Q: What is the target, and where does the binder sit on it?

A: It is capsular synthesis regulator component B from Buttiauxella, or possibly one domain of it. The site is a mostly helical surface where lysines and an arginine lie among hydrophobic and small polar side chains.

Q: The target sequence is: MDNISVYCDNCYVREAVRSIIGCIKNSHYSDGGLSVFVFEKTWLNEIELTMLLNCKSERVIVFAREALLGFFSSLMLPGHISFGRFDVALNMIRKSLADFINPTLKDLLISRRRVANANKLSPCETRVTSLYVQGISVMCIAKSMNKSFKTVSHHKRSAMKKMGISSNVELMLKGRIFLMMNKELLLAAQKSVA

The starting design, a 79-residue minibinder, is: SADFYPSQKDDLQELLTYKKYQLANGKVKKNDAKELQKELEDFQEYVKENGVLNEESQKIIQEAKEVLQKLREEIAKQQ

Structure prediction before any mutation:
Amino acid sequence: MDNISVYCDNCYVREAVRSIIGCIKNSHYSDGGLSVFVFEKTWLNEIELTMLLNCKSERVIVFAREALLGFFSSLMLPGHISFGRFDVALNMIRKSLADFINPTLKDLLISRRRVANANKLSPCETRVTSLYVQGISVMCIAKSMNKSFKTVSHHKRSAMKKMGISSNVELMLKGRIFLMMNKELLLAAQKSVA
Amino acid sequence: SADFYPSQKDDLQELLTYKKYQLANGKVKKNDAKELQKELEDFQEYVKENGVLNEESQKIIQEAKEVLQKLREEIAKQQ
């Protein structure tokens, strides 16, 4: 009936999710299909991120743990991607899949509205984050931007909040990927306006 | 929020390292004490409000007070 793909490294979880989908009635999806991604890990690698970003399905839902959902909510991902919380017992997955597969009109309107309000970095947040992930200290960034240490630290942490990360080490490890994706989506938006 | 304590701690430590460098190399300016005082007060408020006043944060606060005193002494000598 449906063209549904399930992507999960853990084959046990993947098969459990497929079983849950098989129990959901009356799912009618377009020829473009749907994809379900399950990220059981607290972090994802570049291959997993690239696979998600290159997914061509018309509808995509991603299940992840809370820390990784914070990271995803900060990315400028394509607007057709929905998010749900991964739980070990799969109860939240079952509920979210039922709603995703058979959405009400209200659910579709709410989803569109939320995507339009995706977390964007401000220009200052982007510049501070870009310099920081290059290894330039907060103090040096402050001097180069003619701003106080406090202002630069605030921009960095505001950006980190939008990225769903809380430590400077995490920012150094994850921030480069976020900025690459944010730059690509920003450039695409600029071309459509111009 | 308490989620940002690691970043708050690391940023203050980076500032302290820079101020110690300024002291060691005779590069202390009049505003350096005021800058550290403001960031120390903000850190103290943060740890109290977010329940992260612990052995580690108290150690950093004490270190910052010591550096602040040295900055004030150096600035006074320049007058």

How do they meet?

A: The binder's first helix lies across target residues including F149, R157 and M160, while its second helix reaches F149 and K150. All structures and outcomes here are computed rather than measured, so they may be mistaken.

Q: What happens with the mutant E14V/E39L?

A: Binder E14, in the first helix, hydrogen-bonds to the backbone of target V138, and binder E39, in the second, rests against target F149 and K150. The mutant ranks far lower than the start, which remains the running best. It has no reliable predicted placement. Valine's side chain cannot make that hydrogen bond, a plausible cause, though either swap could be responsible.

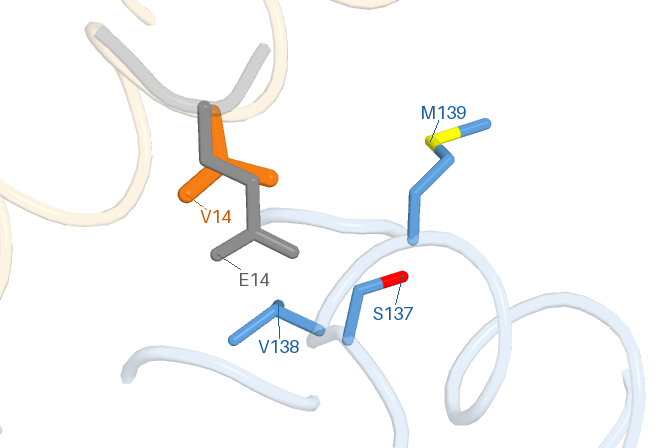
E14V is laid onto the earlier design's pose, with the old side chain gray, the new one orange, and target S137, V138 and M139 blue. These views use one predicted model apiece and draw its polar contacts as dashes; the text goes by what most predictions agree on, which may be fewer bonds.

Q: What about D11Y/E35L?

A: Binder D11, in the first helix, forms salt bridges with target K156 and R157, hydrogen-bonds to S153 and N168, and touches F149. Binder E35, in the second helix, grazes target M139 and F149. This pair also ranks far lower, with no dependable pose. Tyrosine probably suits that tight polar network poorly, but its effect cannot be separated from that of E35L.

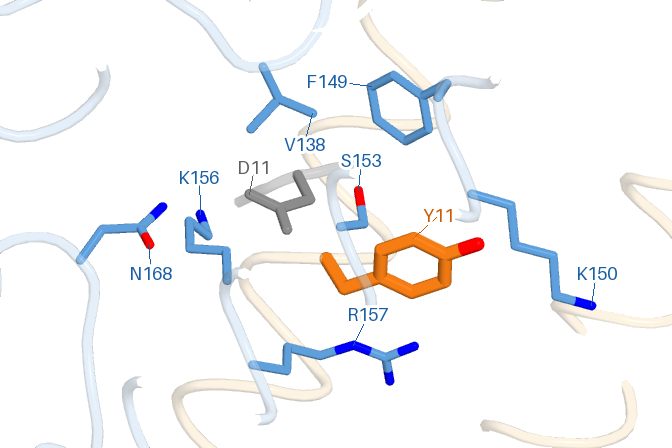
D11Y is shown with target F149, S153, K156, R157 and N168.

Q: And K38D?

A: Binder K38, in the second helix, only brushes target K150. The swap ranks higher and becomes the running best. D38 makes no lasting contact with the target, so the gain may be electrostatic, from replacing a positive charge with a negative one near a basic surface.

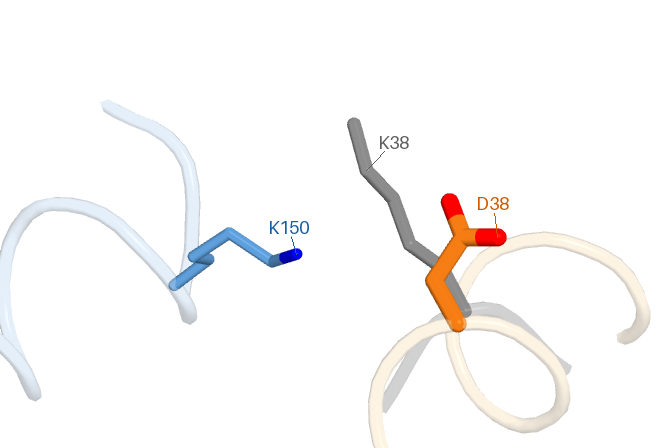
K38D is shown near target K150.

Q: How does D3S fare?

A: Binder D3 sits in the loop before the first helix, in marginal contact with target S166. The mutant ranks about level with the running best and is not kept. Serine touches S166 just as lightly, suggesting that the aspartate contributes little in this design.

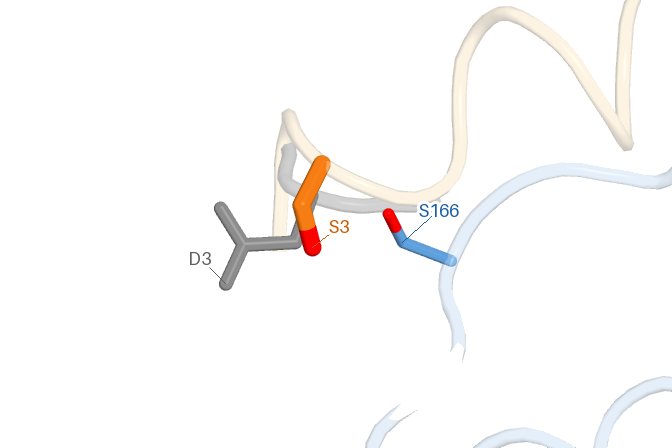
D3S is shown beside target S166.

Q: What does D3N/E39W do?

A: Binder D3 skims target S166, while binder E39 lies against target F149 and K150. Together the swaps rank lower. N3 still only skims S166. W39 keeps both neighbors and adds target S153 and R157, but binder S7 loses its packing against R157. The large ring may crowd the first helix, although neither swap is tested alone.

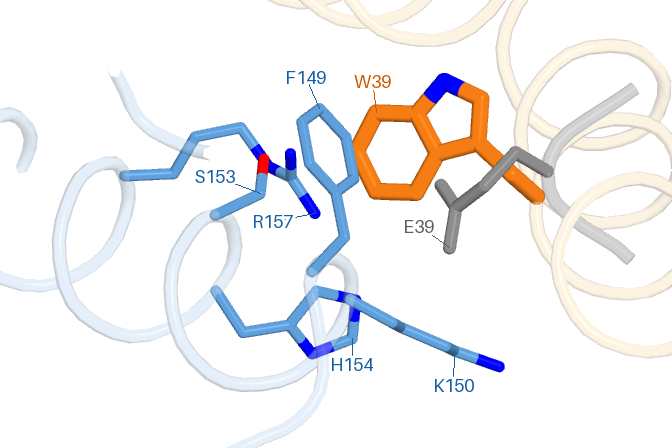
E39W is shown with target F149, K150, S153, H154 and R157.

Q: How about Q8Y?

A: Binder Q8, in the first helix, lies against target R157 and hydrogen-bonds to it. Tyrosine ranks higher, so Q8Y joins K38D in the running best. Y8 keeps the packing without the hydrogen bond, and an aromatic ring against arginine may supply a favorable cation–pi interaction. Elsewhere, binder E35 settles against target F149, and binder E39 loses touch with target K150.

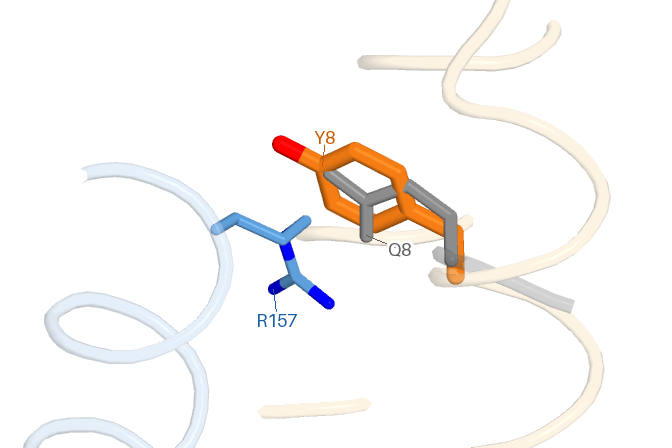
Q8Y is shown next to target R157.

Q: What comes of D3E/K70Q?

A: In the running best, binder D3 has a backbone hydrogen bond with target S166. Binder K70, in the third helix, has no consistent target contact. The mutant ranks higher, and both swaps carry forward. E3 now packs against S166, while Q70 stays out of the interface. Glutamate's longer reach may help, but the credit belongs to the pair.

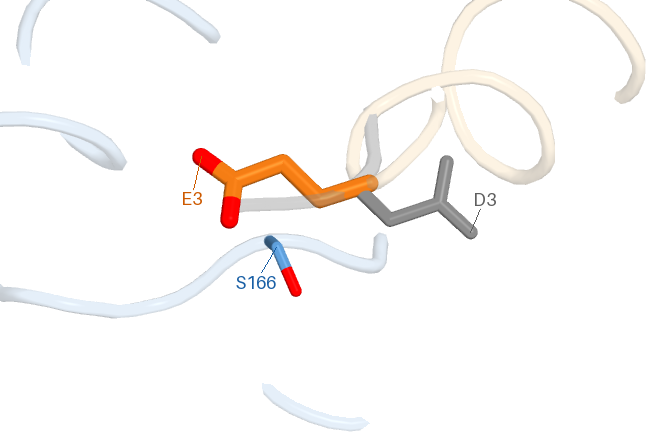
D3E is shown with target S166.

Q: What happens with D42Y?

A: Binder D42, in the second helix, packs against target K150, forms a salt bridge with it, and hydrogen-bonds to target H154. With tyrosine there, the design ranks far lower. Y42 still leans on K150 but makes neither polar interaction. The cause could be those losses or the bulk of the ring.

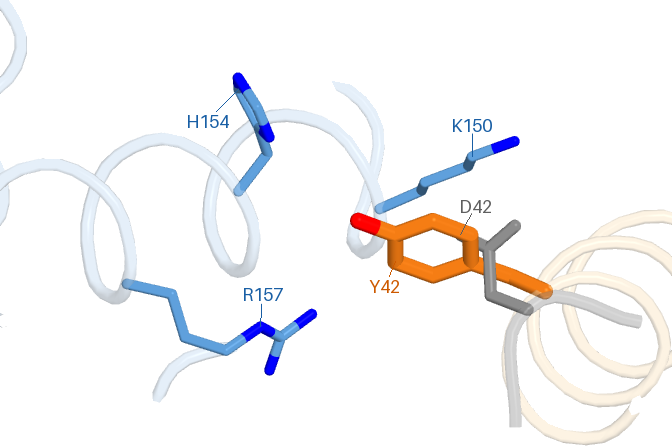
D42Y is shown with target K150, H154 and R157.

Q: And D42S, at the same position?

A: It replaces the same aspartate that engages target K150 and H154. The ranking is essentially unchanged, and D42 stays. Serine hardly reaches K150, so the salt bridge and hydrogen bond appear dispensable. That makes bulk the likelier problem with tyrosine.

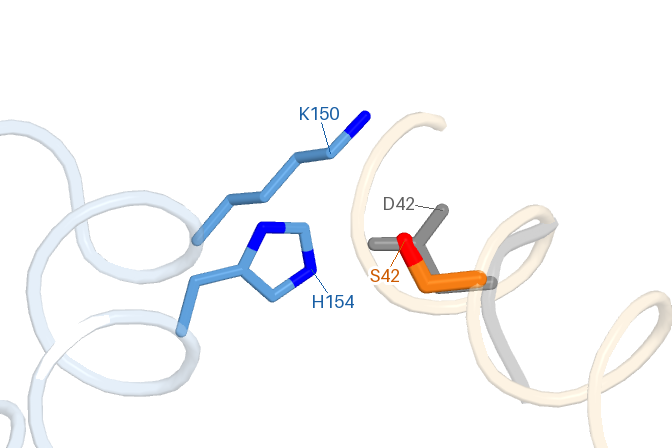
D42S is shown near target K150 and H154.

Q: How does D11P do?

A: This removes the binder aspartate that touches target F149 and links S153, K156, R157 and N168. It ranks far lower, and no convincing complex is predicted. As a single swap, it shows that the position matters on its own. Proline both removes the carboxylate and tends to disrupt helices, so either effect may contribute.

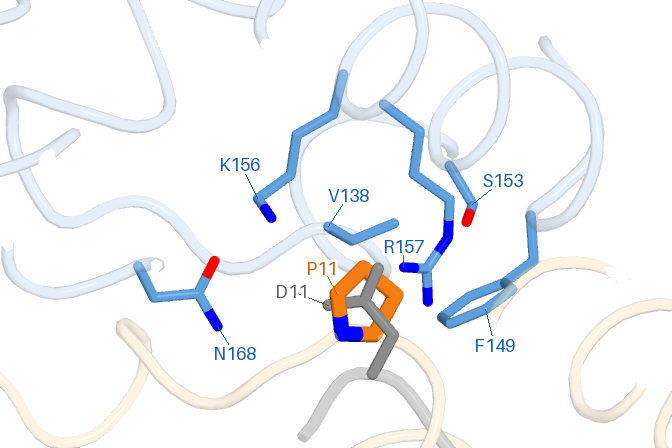
D11P is shown among target F149, S153, K156, R157 and N168.

Q: What about E3H?

A: Binder E3 rests against target S166. Histidine ranks lower, so glutamate stays. H3 makes only glancing contact with S166, as serine and asparagine do. This suggests that a long, flexible acid suits the spot, though it does not reveal whether K70Q also helps.

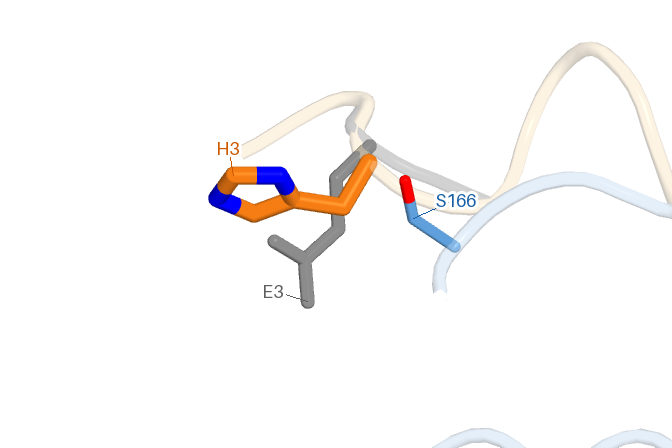
E3H is shown beside target S166.

Q: What does L15I do?

A: Binder L15, in the first helix, sits against target F149. The mutant roughly ties with the running best, which keeps leucine. Isoleucine touches target M139 as well as F149, without a clear benefit. Either hydrophobic side chain seems to cover this patch adequately.

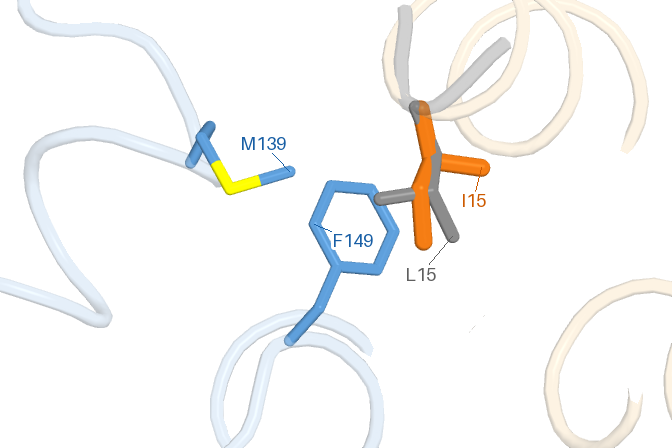
L15I is shown with target M139 and F149.

Q: How does E14V/E35L compare?

A: Binder E14 now hydrogen-bonds to the backbone of target V138 and M139 and packs against V138. Binder E35 lies on target F149. The pair ranks far lower and cannot be placed on the target with confidence. Losing the backbone hydrogen bonds is a reasonable explanation, but each swap also appears in another poorly ranked pair, and neither is isolated.

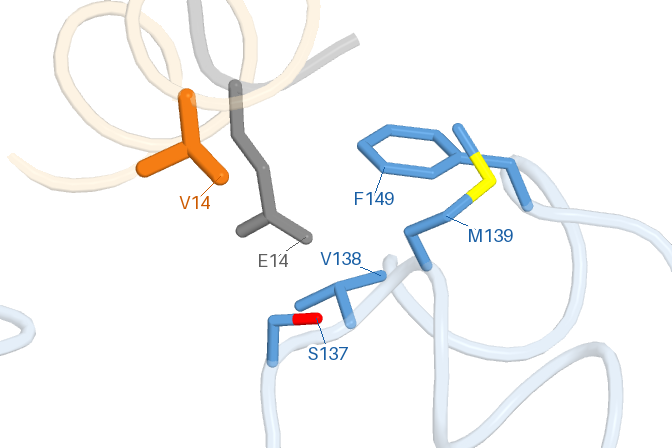
E14V is shown with target S137, V138, M139 and F149.

Q: And E39V?

A: In the running best, binder E39 packs only against target F149. Valine ranks higher and is carried forward. V39 packs against target K150 instead, perhaps fitting the hydrocarbon part of the lysine. A compact side chain may suit this position, though the contacts alone do not explain the gain, and the larger leucine and tryptophan appear only alongside other swaps.

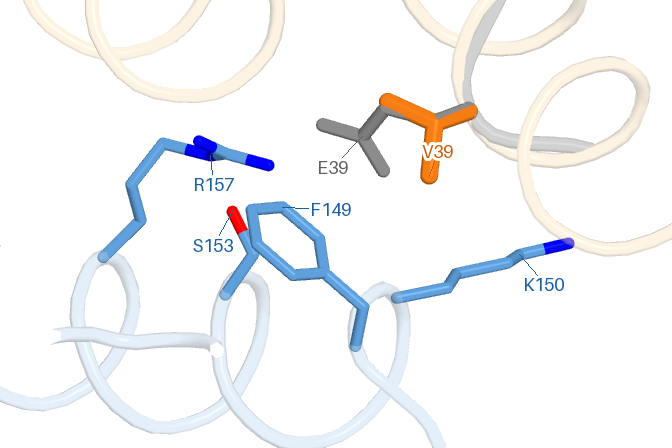
E39V is shown with target F149, K150, S153 and R157.

Q: What happens with D11E/E14R?

A: Binder D11 holds its polar network around target K156 and R157. Binder E14 hydrogen-bonds to the backbone of target V138 and M139 and touches V138 and F149. This mutant ranks far lower, leaving no trustworthy pose to inspect. Glutamate keeps the charge at position 11 but may be too long, while arginine reverses the charge at 14 and is unsuited to accepting hydrogen bonds. Either or both could explain the drop.

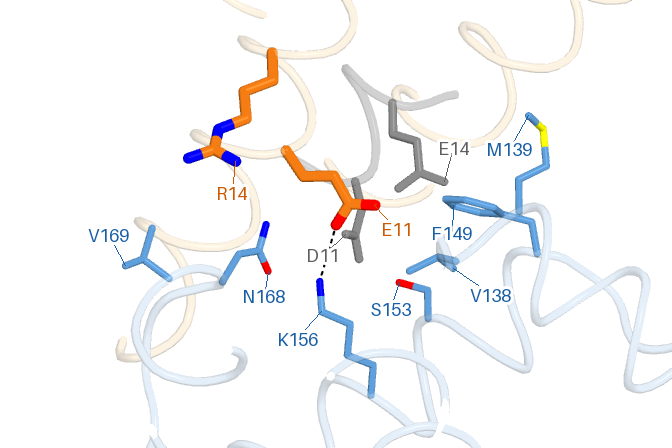
D11E/E14R is shown with target V138, M139, F149, S153, K156 and N168.

Q: Which design is best overall?

A: The one carrying D3E/Q8Y/K38D/E39V/K70Q. It ranks far higher than the start, and its interface is predicted with confidence.

Its sequence is: SAEFYPSYKDDLQELLTYKKYQLANGKVKKNDAKELQDVLEDFQEYVKENGVLNEESQKIIQEAKEVLQQLREEIAKQQ

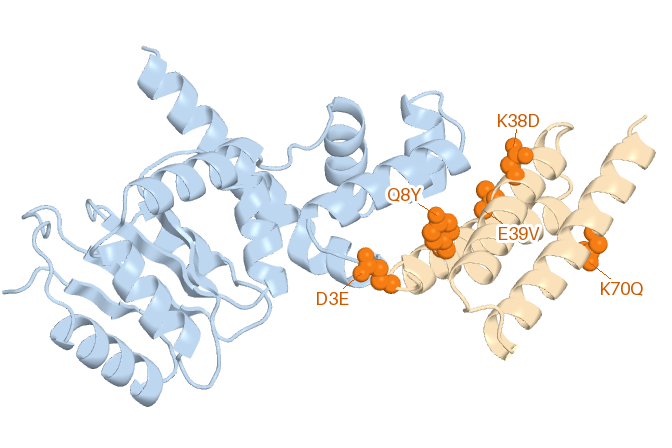
The whole final complex is shown with the target pale blue, the binder pale orange, and side chains that differ from the start as orange spheres.

Q: What does this target want from a binder?

A: The predictions favor a first helix with two well-placed acids: aspartate at 11 for target S153, K156, R157 and N168, and glutamate at 14 for the backbone of target V138 and M139. Every mutant altering either ranks far lower, although the evidence for 14 comes only from paired swaps.

Around them, the predictions favor tyrosine at binder position 8 against target R157, and leucine or isoleucine at 15 against target F149. Binder F4 covers target R157, M160, K161 and S166, and binder Y18 meets target M139 and K143, but no swap tests those two. In the binder's opening loop, glutamate at 3 is preferred to histidine.

On the binder's second helix, facing target K150, they favor aspartate over lysine at 38, valine at 39, and a small polar residue, aspartate or serine, at 42. They argue against proline at 11, a bulky ring at 42 and possibly at 39, and giving up either acid at 11 or 14.